# Changing an Antibody Against a Bacterial Reactive Intermediate/Imine Deaminase

The target is a reactive intermediate/imine deaminase from bacteria, and the binder is an antibody Fv, with residues numbered sequentially along each chain shown.

Target sequence: MEKTVIKTNKAPVPVARYSQGIKIGNMLYTQGTIALDPQTNKMVEGDIIVQTKRVFESLTAILDSAGMKPEDVIKANVYVSDLKDFQEFNKLYNAYFPADPPPVRTTVQAKLPLNALVEVEVVAWKA

Starting antibody, heavy and light variable domains: VH: EVQLVESGGGLVQPGRSLKLSCLASGSGLSLGSMKWIRQAPGKGLEWVASILQSGSSTYYADTVKGRFTISRDNARNTLYLQMTSLRSEDTALYYCAAEVYSGSSSEQEFWGPGTVVTVSS VL: EIVLTQSPTTMAASPGEKVTLNCLASSSIEFITWYQQKSGASPKLWIYGTSKLASGVPNRFSGSGSGTSYSLAISSMEAEDVATYYCLHDLFKYPHTFGAGTKLELK

Backbone model:
């Protein structure tokens, strides 16, 4: 199987040595995404709701560039800087992945780059 | 200070077309998603269309799907609504609204004063 | 499509009274957004994420709810609170839908 590098200016361009996404066969693996504005490459200032919306918009752009949609996501790794934000994050997460079955998920607390409140990476599959 | 100003409204006959524009201005302006909301005279608010910052993710109310096209030009901070096959029920004040990323910790959304579209024989 | 039913349609309150406006969703949702619209003016974002106050909104306002039942409350009515209040369902789900609004008047 050949791997395809996924690149889009609709999501933040990499600031270090990584790809926004790698597709191999029917599988897509995305970067960890924080709430960077893709036009300025700076953190969007805001609370967990604002940052999570920006994160999911960037993930959607990466999925779109690979010919996929949020319903094709099978795994989500979630990193929150403070678990006090988890319940509000989870409401946005549930709204973003409403279809059954939902992706498998891991959520942990971690100190994140640029003092981000949340970071999400996903794995997607489409037949 | 962020300002949104809509333009392009007017009186048109049924079946005709109009293109609405919305210019966002302000220092250090950083826009997220944008949308068109309409309000018929004496009525409540109706969502018309939304466009995400990417410009490729667009969504429409069922009542306008296939007739209206939302687009944006991020270099000019301008939102558009191309309306075709206009009907009398499209008569409304059309508002532009935009999410703005600012130094505030809370969500910010700004609205213009609206532009009037009247569809009448 | 989610239908939002706001009640009451019209409400009057005296200065200092507690006010509660209701928004009922046709099926379970995760968040509600509230807008304030004064006569002759554009709507303003008032409450987002069910309970978060938008910038500049007085602390006498609060939002609450879950599932199908949501509300906006004013702990002590003031004359400047006279407006029509709309609830909106808009988080990642389309179409976005507004309630019909509740007109709040001064008694």
């Amino acid at each position: 199987m050949e791997k395809t590098v996924i690149k889009t200016n609709k999501a933040p361009v990499p600031v270090a040595r990584y790809s926004q996404g790698i597709k191999i066969g029917n599988m897509l693996y995305t970067q960890g995404t924080i709430a960077l504005d893709p036009q300025t490459n700076k953190m969007v200032e805001g609370d967990i709701i604002v940052q999570t919306k920006r994160v999911f918009e960037s993930l959607t752009a990466i999925l779109d560039s690979a010919g996929m949609k949020p319903e094709d996501v099978i795994k989500a790794n979630v990193y929150v800087s403070d678990l006090k934000d988890f319940q509000e994050f989870n409401k946005l997460y549930n709204a973003y992945f409403p279809a059954d079955p939902p992706p498998v998920r891991t959520t942990v607390q971690a100190k994140l780059p640029l003092n981000a409140l949340v970071e999400v990476e996903v794995v997607a599959w489409k037949a | 200070e962020v300002q949104l100003v809509e333009s392009g409204g007017g009186l048109v006959q049924p079946g005709r077309s109009l293109k609405l524009s919305c210019l966002a201005s302000g220092s250090g302006l950083s826009l997220g998603s944008m949308k068109w909301i309409r309000q018929a005279p004496g009525k409540g608010l109706e969502w018309v269309a939304s466009i995400l910052q990417s410009g490729s993710s667009t969504y429409y109310a069922d009542t306008v799907k296939g007739r209206f096209t939302i687009s944006r030009d991020n270099a000019r901070n301008t939102l558009y609504l191309q309306m075709t096959s206009l009907r009398s029920e499209d008569t409304a004040l059309y508002y532009c609204a935009a999410e703005v990323y600012s130094g505030s910790s809370s969500e910010q959304e700004f609205w213009g004063p609206g532009t009037v579209v009247t569809v009448s024989s | 499509e989610i239908v939002l039913t706001q009640s009451p349609t019209t409400m009057a309150a005296s200065p200092g009274e507690k006010v509660t406006l209701n928004c009922l969703a046709s099926s379970s949702i995760e968040f509600i957004t509230w807008y304030q619209q004064k006569s002759g003016a554009s709507p303003k974002l008032w409450i987002y994420g069910t309970s978060k106050l938008a910038s500049g909104v007085p602390n006498r306002f609060s939002g609450s709810g879950s599932g199908t039942s949501y509300s906006l409350a004013i702990s002590s009515m003031e004359a400047e609170d006279v407006a029509t209040y709309y609830c909106l369902h808009d988080l990642f789900k389309y179409p976005h839908t507004f309630g019909a609004g509740t007109k709040l008047e001064l008694k």

Everything below, structures and binding outcomes alike, is a computational prediction, and none of it was measured in an assay.

1. The first mutant combined two heavy-chain changes, Ser30→Thr/Tyr101→Phe, in CDR-H1 and CDR-H3. It was predicted to bind worse than the starting antibody, which stayed the running best. Ser30 had hydrogen-bonded to the target's Asp37, and Thr30 kept only a marginal contact there. Phe101 still packed against the target's Val44 and Val50, as Tyr101 had. The weakened polar contact at Asp37 may have contributed, but the two changes were made together, so neither can be blamed alone.

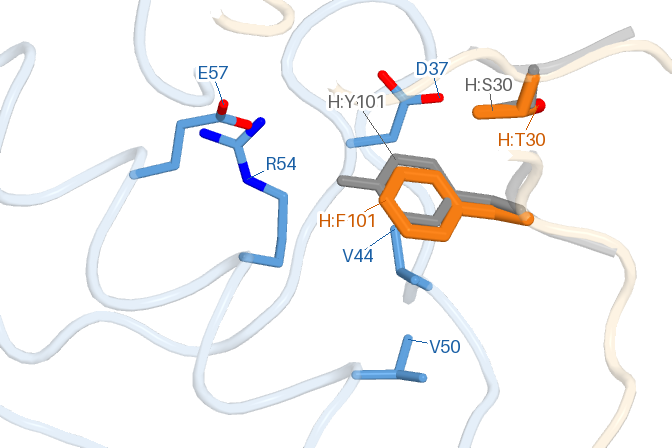
Close-up of heavy-chain Ser30→Thr/Tyr101→Phe with target residues including Asp37, Val44 and Val50; the old side chains are gray, the new ones orange and the target's residues blue. Throughout, dashed lines are the polar contacts of just the one model drawn; the text counts only contacts that most of the models share.

2. Heavy-chain Ser105→His in CDR-H3 was paired with light-chain Gly49→His in CDR-L2. This mutant was predicted to bind much worse, and the running best was unchanged. Ser105 had shared a backbone-to-backbone hydrogen bond with the target's Asp47, which His105 reduced to a slight contact. On the light chain, His49 packed against the target's Ile49 and Glu88, where Gly49 had made little contact. Nearby, however, light-chain Tyr48 lost its hydrogen bond and packing at Asp47, and light-chain Glu30 lost its packing on Lys91. Two bulky rings in place of small residues may have disturbed this region, though the pair cannot be separated.

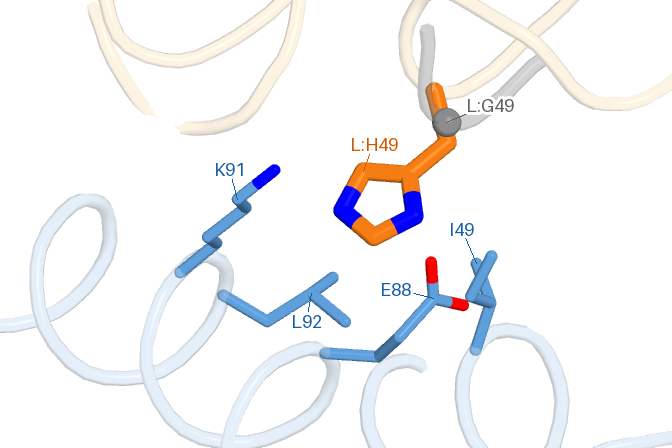
Close-up of light-chain Gly49→His with the target's Ile49, Glu88, Lys91 and Leu92.

3. Next came heavy-chain Glu99→Asp in CDR-H3 with light-chain Gly49→Ala in CDR-L2, a mutant predicted to bind worse than the running best, which therefore stayed in place. Glu99 had only a light contact with the target's Lys53, and the shorter Asp99 had no steady one. Ala49 gained packing on the target's Ile49, while the neighbouring light-chain Tyr48 lost its packing on Asp47. Heavy-chain Ser33 also picked up a hydrogen bond to the target's Glu57. Asp99's shorter reach toward a lysine is one plausible cost, but the light-chain change could equally be responsible.

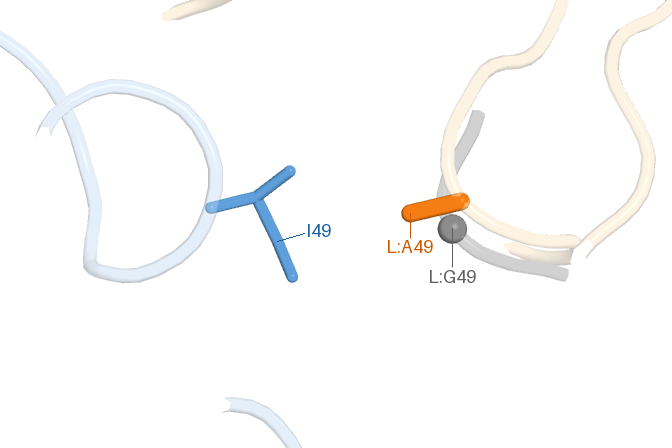
Close-up of light-chain Gly49→Ala with the target's Ile49.

4. Heavy-chain Gly103→Asp, a single change in CDR-H3, left predicted binding about the same, and the running best was kept. Gly103 sat at the edge of the interface, with a slight contact to the target's Glu45, and Asp103 did no more. Elsewhere, heavy-chain Tyr101 gained a hydrogen bond to the target's Arg54. An acid beside another acid is not an obvious gain, which may be why the extra hydrogen bond brought no predicted benefit.

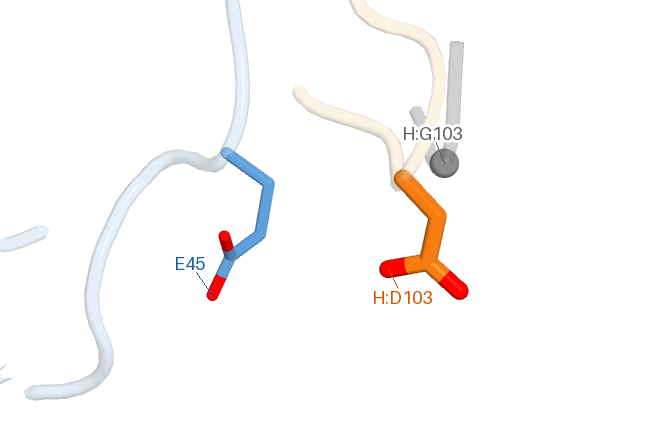
Close-up of heavy-chain Gly103→Asp with the target's Glu45.

5. Heavy-chain Tyr101→Glu put a negative charge in CDR-H3. Alone, this change was predicted to make binding much worse, so the running best did not move. Tyr101 had packed against the target's Val44 and Val50. Glu101 gave up that packing for a salt bridge with Arg54, and it also lay close to the target's Glu57, which carries the same charge. Heavy-chain Ser33 gained a hydrogen bond to Glu57. The likely lesson is that one salt bridge did not repay the lost nonpolar contact and the nearby repulsion.

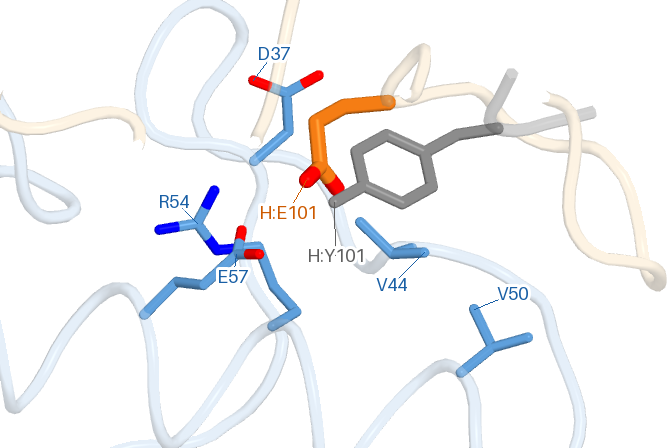
Close-up of heavy-chain Tyr101→Glu with the target's Asp37, Val44, Val50, Arg54 and Glu57.

6. In CDR-H2, heavy-chain Ser54→Gln was tried by itself. The mutant was predicted to bind better and became the running best, so Gln54 was carried forward. Ser54 had packed on the target's Lys10. Gln54 kept that contact and added packing on Pro38. A longer side chain that covers more of the target surface while staying polar is a reasonable explanation.

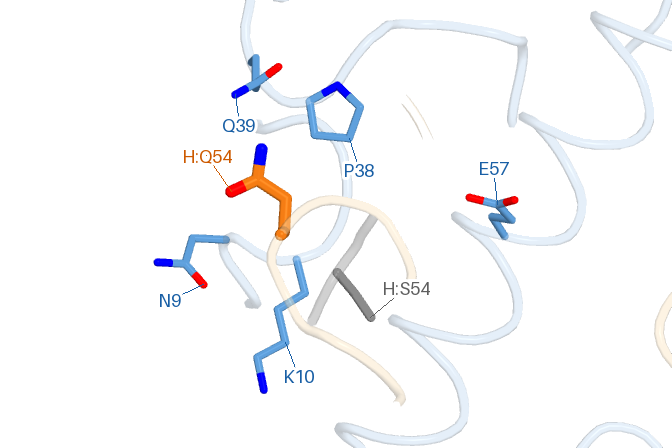
Close-up of heavy-chain Ser54→Gln with target residues including Lys10, Pro38 and Glu57.

7. Two light-chain changes were then made together, Phe31→Thr/Leu91→Ala, in CDR-L1 and CDR-L3. Predicted binding was about the same as the running best, which was retained. Phe31 had packed on the target's Ile49, Lys91 and Leu92, and Thr31 held no steady contact. Leu91 had packed on Leu92 and Ala95, and Ala91 made only slight contact with them. Light-chain Lys52 also lost its salt bridge with the target's Glu88, and heavy-chain Gln53 exchanged a hydrogen bond to Arg54 for packing on Gln39. So much lost contact would suggest weaker binding, and the contacts do not explain why none was predicted.

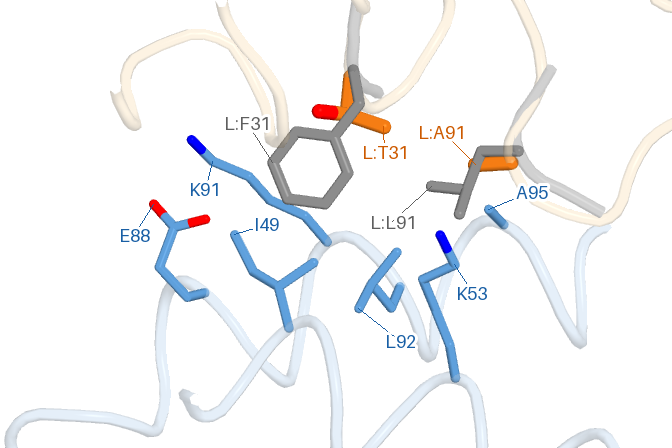
Close-up of light-chain Phe31→Thr/Leu91→Ala with target residues including Ile49, Lys53, Lys91, Leu92 and Ala95.

8. Light-chain Phe31→Met revisited the same CDR-L1 position as a single change. It was predicted to improve binding, and Met31 joined Gln54 in the new running best. Met31 packed on the same target residues as Phe31: Ile49, Lys91 and Leu92. The listed contacts therefore do not account for the gain. Methionine's flexible, nonpolar chain may simply fit this mixed surface more easily than a rigid ring.

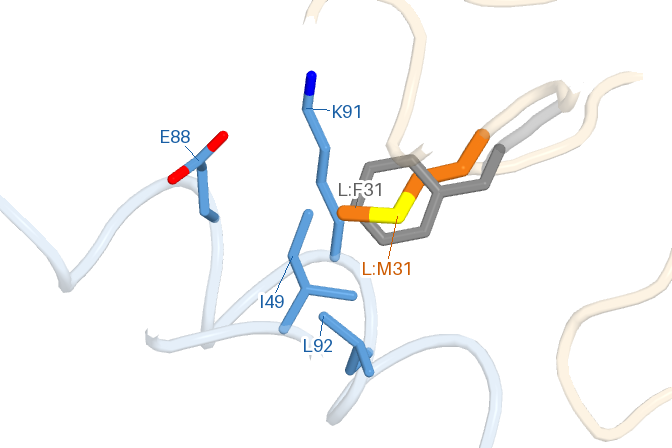
Close-up of light-chain Phe31→Met with the target's Ile49, Glu88, Lys91 and Leu92.

9. With heavy-chain Ser102→Asn in CDR-H3, predicted binding was about the same, and the running best stood. Ser102 had made only a slight contact with the target's Glu45, and Asn102 made no steady contact at all. Because this position contributed so little to begin with, a small polar swap probably had little to alter.

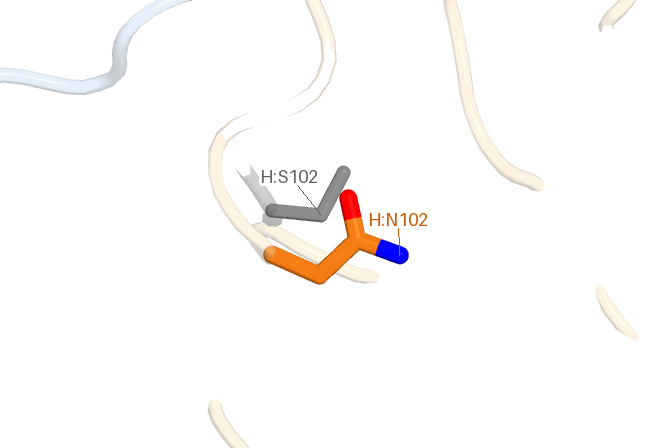
Close-up of heavy-chain Ser102→Asn, where no target residue is close enough to be drawn.

10. Two CDR-H3 changes came together in heavy-chain Tyr101→Ile/Glu107→Leu. The pair was predicted to bind better than the running best, and both changes were carried forward. Ile101 packed on the target's Asp37, Val44 and Arg54, just as Tyr101 had in the running best. Glu107 had formed a salt bridge with Lys53, and Leu107 touched Val50 and Lys53 only lightly. Around them, the backbone of heavy-chain Leu29 gained a hydrogen bond to Gln39, Ser33 gained one to Lys53, and Leu52 packed on Thr60. In exchange, heavy-chain Gln53 lost its hydrogen bond to Asp37, light-chain Glu30 its packing on Ala95, and Met31 its packing on Ile49. The new contacts may outweigh the lost salt bridge, but the gain belongs to the pair.

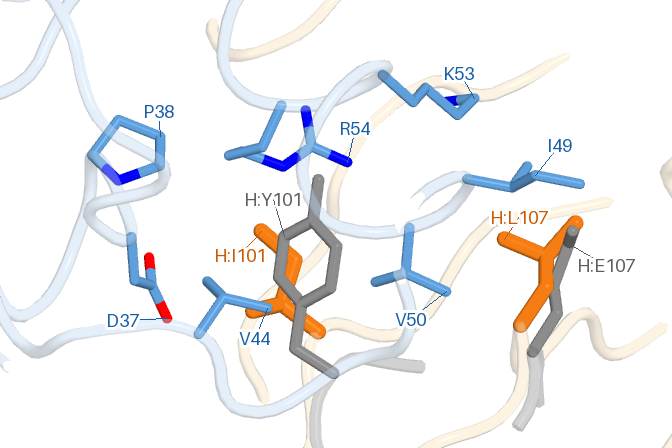
Close-up of heavy-chain Tyr101→Ile/Glu107→Leu with target residues including Asp37, Val44, Val50, Lys53 and Arg54.

11. Heavy-chain Gly103→Leu returned to the edge of CDR-H3 and was predicted to bind worse, leaving the running best as it was. Gly103's slight contact with the target's Glu45 disappeared, and Leu103 found no steady partner. Heavy-chain Ser33 lost its hydrogen bond to Lys53, Leu52 its packing on Thr60, and the Gln53 side chain its hydrogen bond to the backbone of Lys10. Some contacts appeared instead, including a Gln53 hydrogen bond to Asp37 and Met31 packing on Ile49. A greasy side chain with nothing nonpolar to cover is a likely liability here.

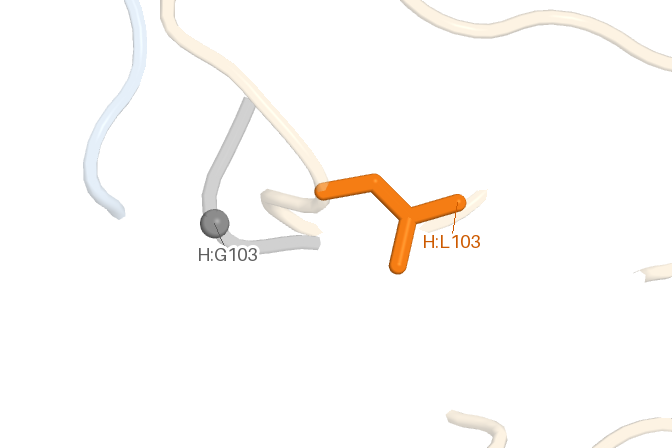
Close-up of heavy-chain Gly103→Leu, where no target residue is close enough to be drawn.

12. Heavy-chain Gln53→Pro, in CDR-H2, was predicted to weaken binding, and the running best remained. Gln53 had been a hub: its side chain hydrogen-bonded to the target's Arg54, Ser58 and the backbone of Lys10, its own backbone hydrogen-bonded to Glu57, and it packed on Pro38 and Glu57. Pro53 kept only the packing on Glu57. Heavy-chain Leu52 and Glu99 also lost packing, on Glu57 and Lys53 respectively, although light-chain Met31 and Leu91 regained contacts with Ile49 and Ala95. The simplest reading is that proline's side chain cannot replace glutamine's hydrogen bonds.

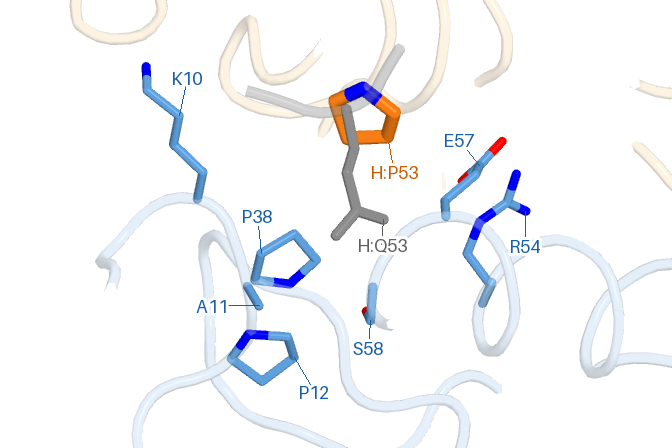
Close-up of heavy-chain Gln53→Pro with target residues including Lys10, Pro38, Arg54, Glu57 and Ser58.

13. Heavy-chain Ser104→Asn in CDR-H3 was combined with light-chain Lys93→Leu in CDR-L3. The mutant was predicted to bind much worse, so neither change was kept. Asn104 made the same slight contacts with the target's Glu45 and Gly46 as Ser104. Leu93 packed on Ala95 and Pro98, where Lys93 had only grazed Ala95. Yet the heavy chain lost Leu29's backbone hydrogen bond to Gln39, Leu52's packing on Thr60, and Gln53's hydrogen bond to the backbone of Lys10. Gln54 gained a backbone hydrogen bond to Lys10 and packing on Ala61. The contacts do not clearly explain so large a predicted drop, or which change caused it.

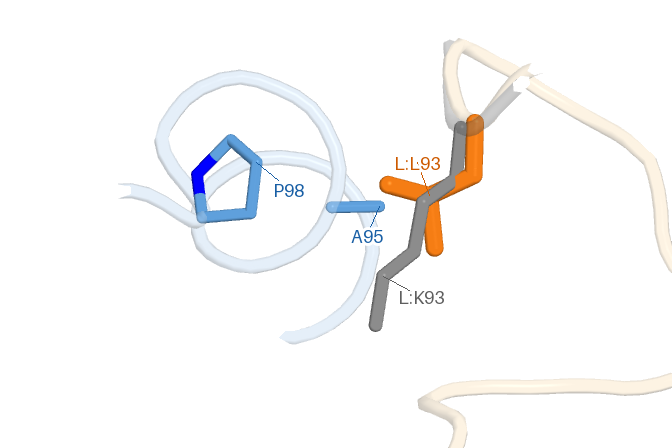
Close-up of light-chain Lys93→Leu with the target's Ala95 and Pro98.

14. Heavy-chain Gly32→Glu/Leu107→Ile joined a change in CDR-H1 to one in CDR-H3. It was predicted to bind much worse than the running best, which was left unchanged. Gly32 had little contact with the target's Arg54. Glu32 formed a salt bridge with it but also came close to the like-charged Glu57. Ile107 packed on Val50, which Leu107 had only touched. Leu29's hydrogen bond to Gln39, Ser33's to Lys53 and Leu52's packing on Thr60 were all lost. Repulsion from Glu57 may again have offset the salt bridge, though the second change leaves some doubt.

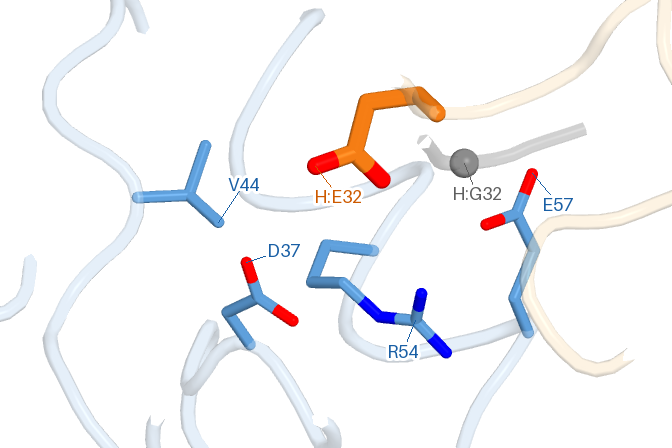
Close-up of heavy-chain Gly32→Glu with the target's Asp37, Val44, Arg54 and Glu57.

The overall best was therefore the mutant from paragraph 10, carrying heavy-chain Ser54→Gln/Tyr101→Ile/Glu107→Leu and light-chain Phe31→Met. It was predicted to bind much better than the starting antibody.

Final antibody, heavy and light variable domains: VH: EVQLVESGGGLVQPGRSLKLSCLASGSGLSLGSMKWIRQAPGKGLEWVASILQQGSSTYYADTVKGRFTISRDNARNTLYLQMTSLRSEDTALYYCAAEVISGSSSLQEFWGPGTVVTVSS VL: EIVLTQSPTTMAASPGEKVTLNCLASSSIEMITWYQQKSGASPKLWIYGTSKLASGVPNRFSGSGSGTSYSLAISSMEAEDVATYYCLHDLFKYPHTFGAGTKLELK

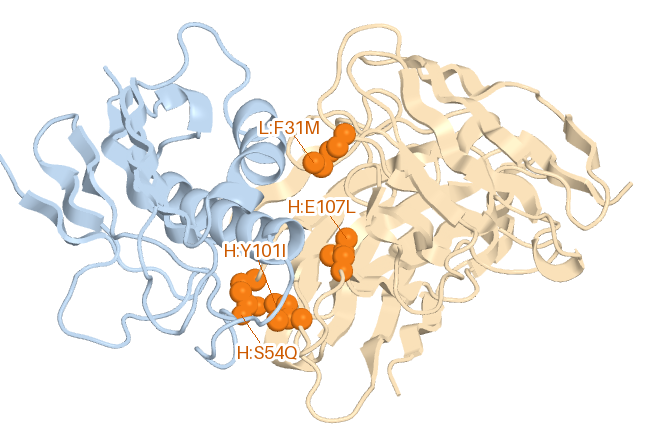
The whole final complex, with the target pale blue, the binder pale orange and the side chains that differ from the start shown as orange spheres.

**What this target wants from a binder**

The predictions favor a polar, hydrogen-bonding CDR-H2. Heavy-chain Gln53 is best kept, since proline was predicted to be worse, and position 54 favors glutamine's reach over Lys10 and Pro38 to serine's. In CDR-H3, position 101 favors an uncharged side chain beside Val44: glutamate alone was predicted to be much worse, while isoleucine succeeded only as part of a pair. Leucine at 107 shares that credit, and its success suggests that the salt bridge from Glu107 to Lys53 was dispensable. Position 103 tolerated aspartate but not leucine, so glycine remains a sound choice.

On the light chain, position 31 favors methionine over phenylalanine near Lys91 and Leu92. Tyr48, Lys52 and Phe92 also line the modelled interface, through Asp47, Glu88 and a patch around Lys53 and Phe56, but they were never changed, so their importance is inferred from contacts alone. Gly49 and Lys93 are safer left as they are, although their replacements were tested only in pairs.

The main thing to avoid is a new acid that reaches Arg54 but also sits near Glu57. Heavy-chain Glu99 occupies a similar setting in the final model, so this is a caution about adding acids, not a ban on them.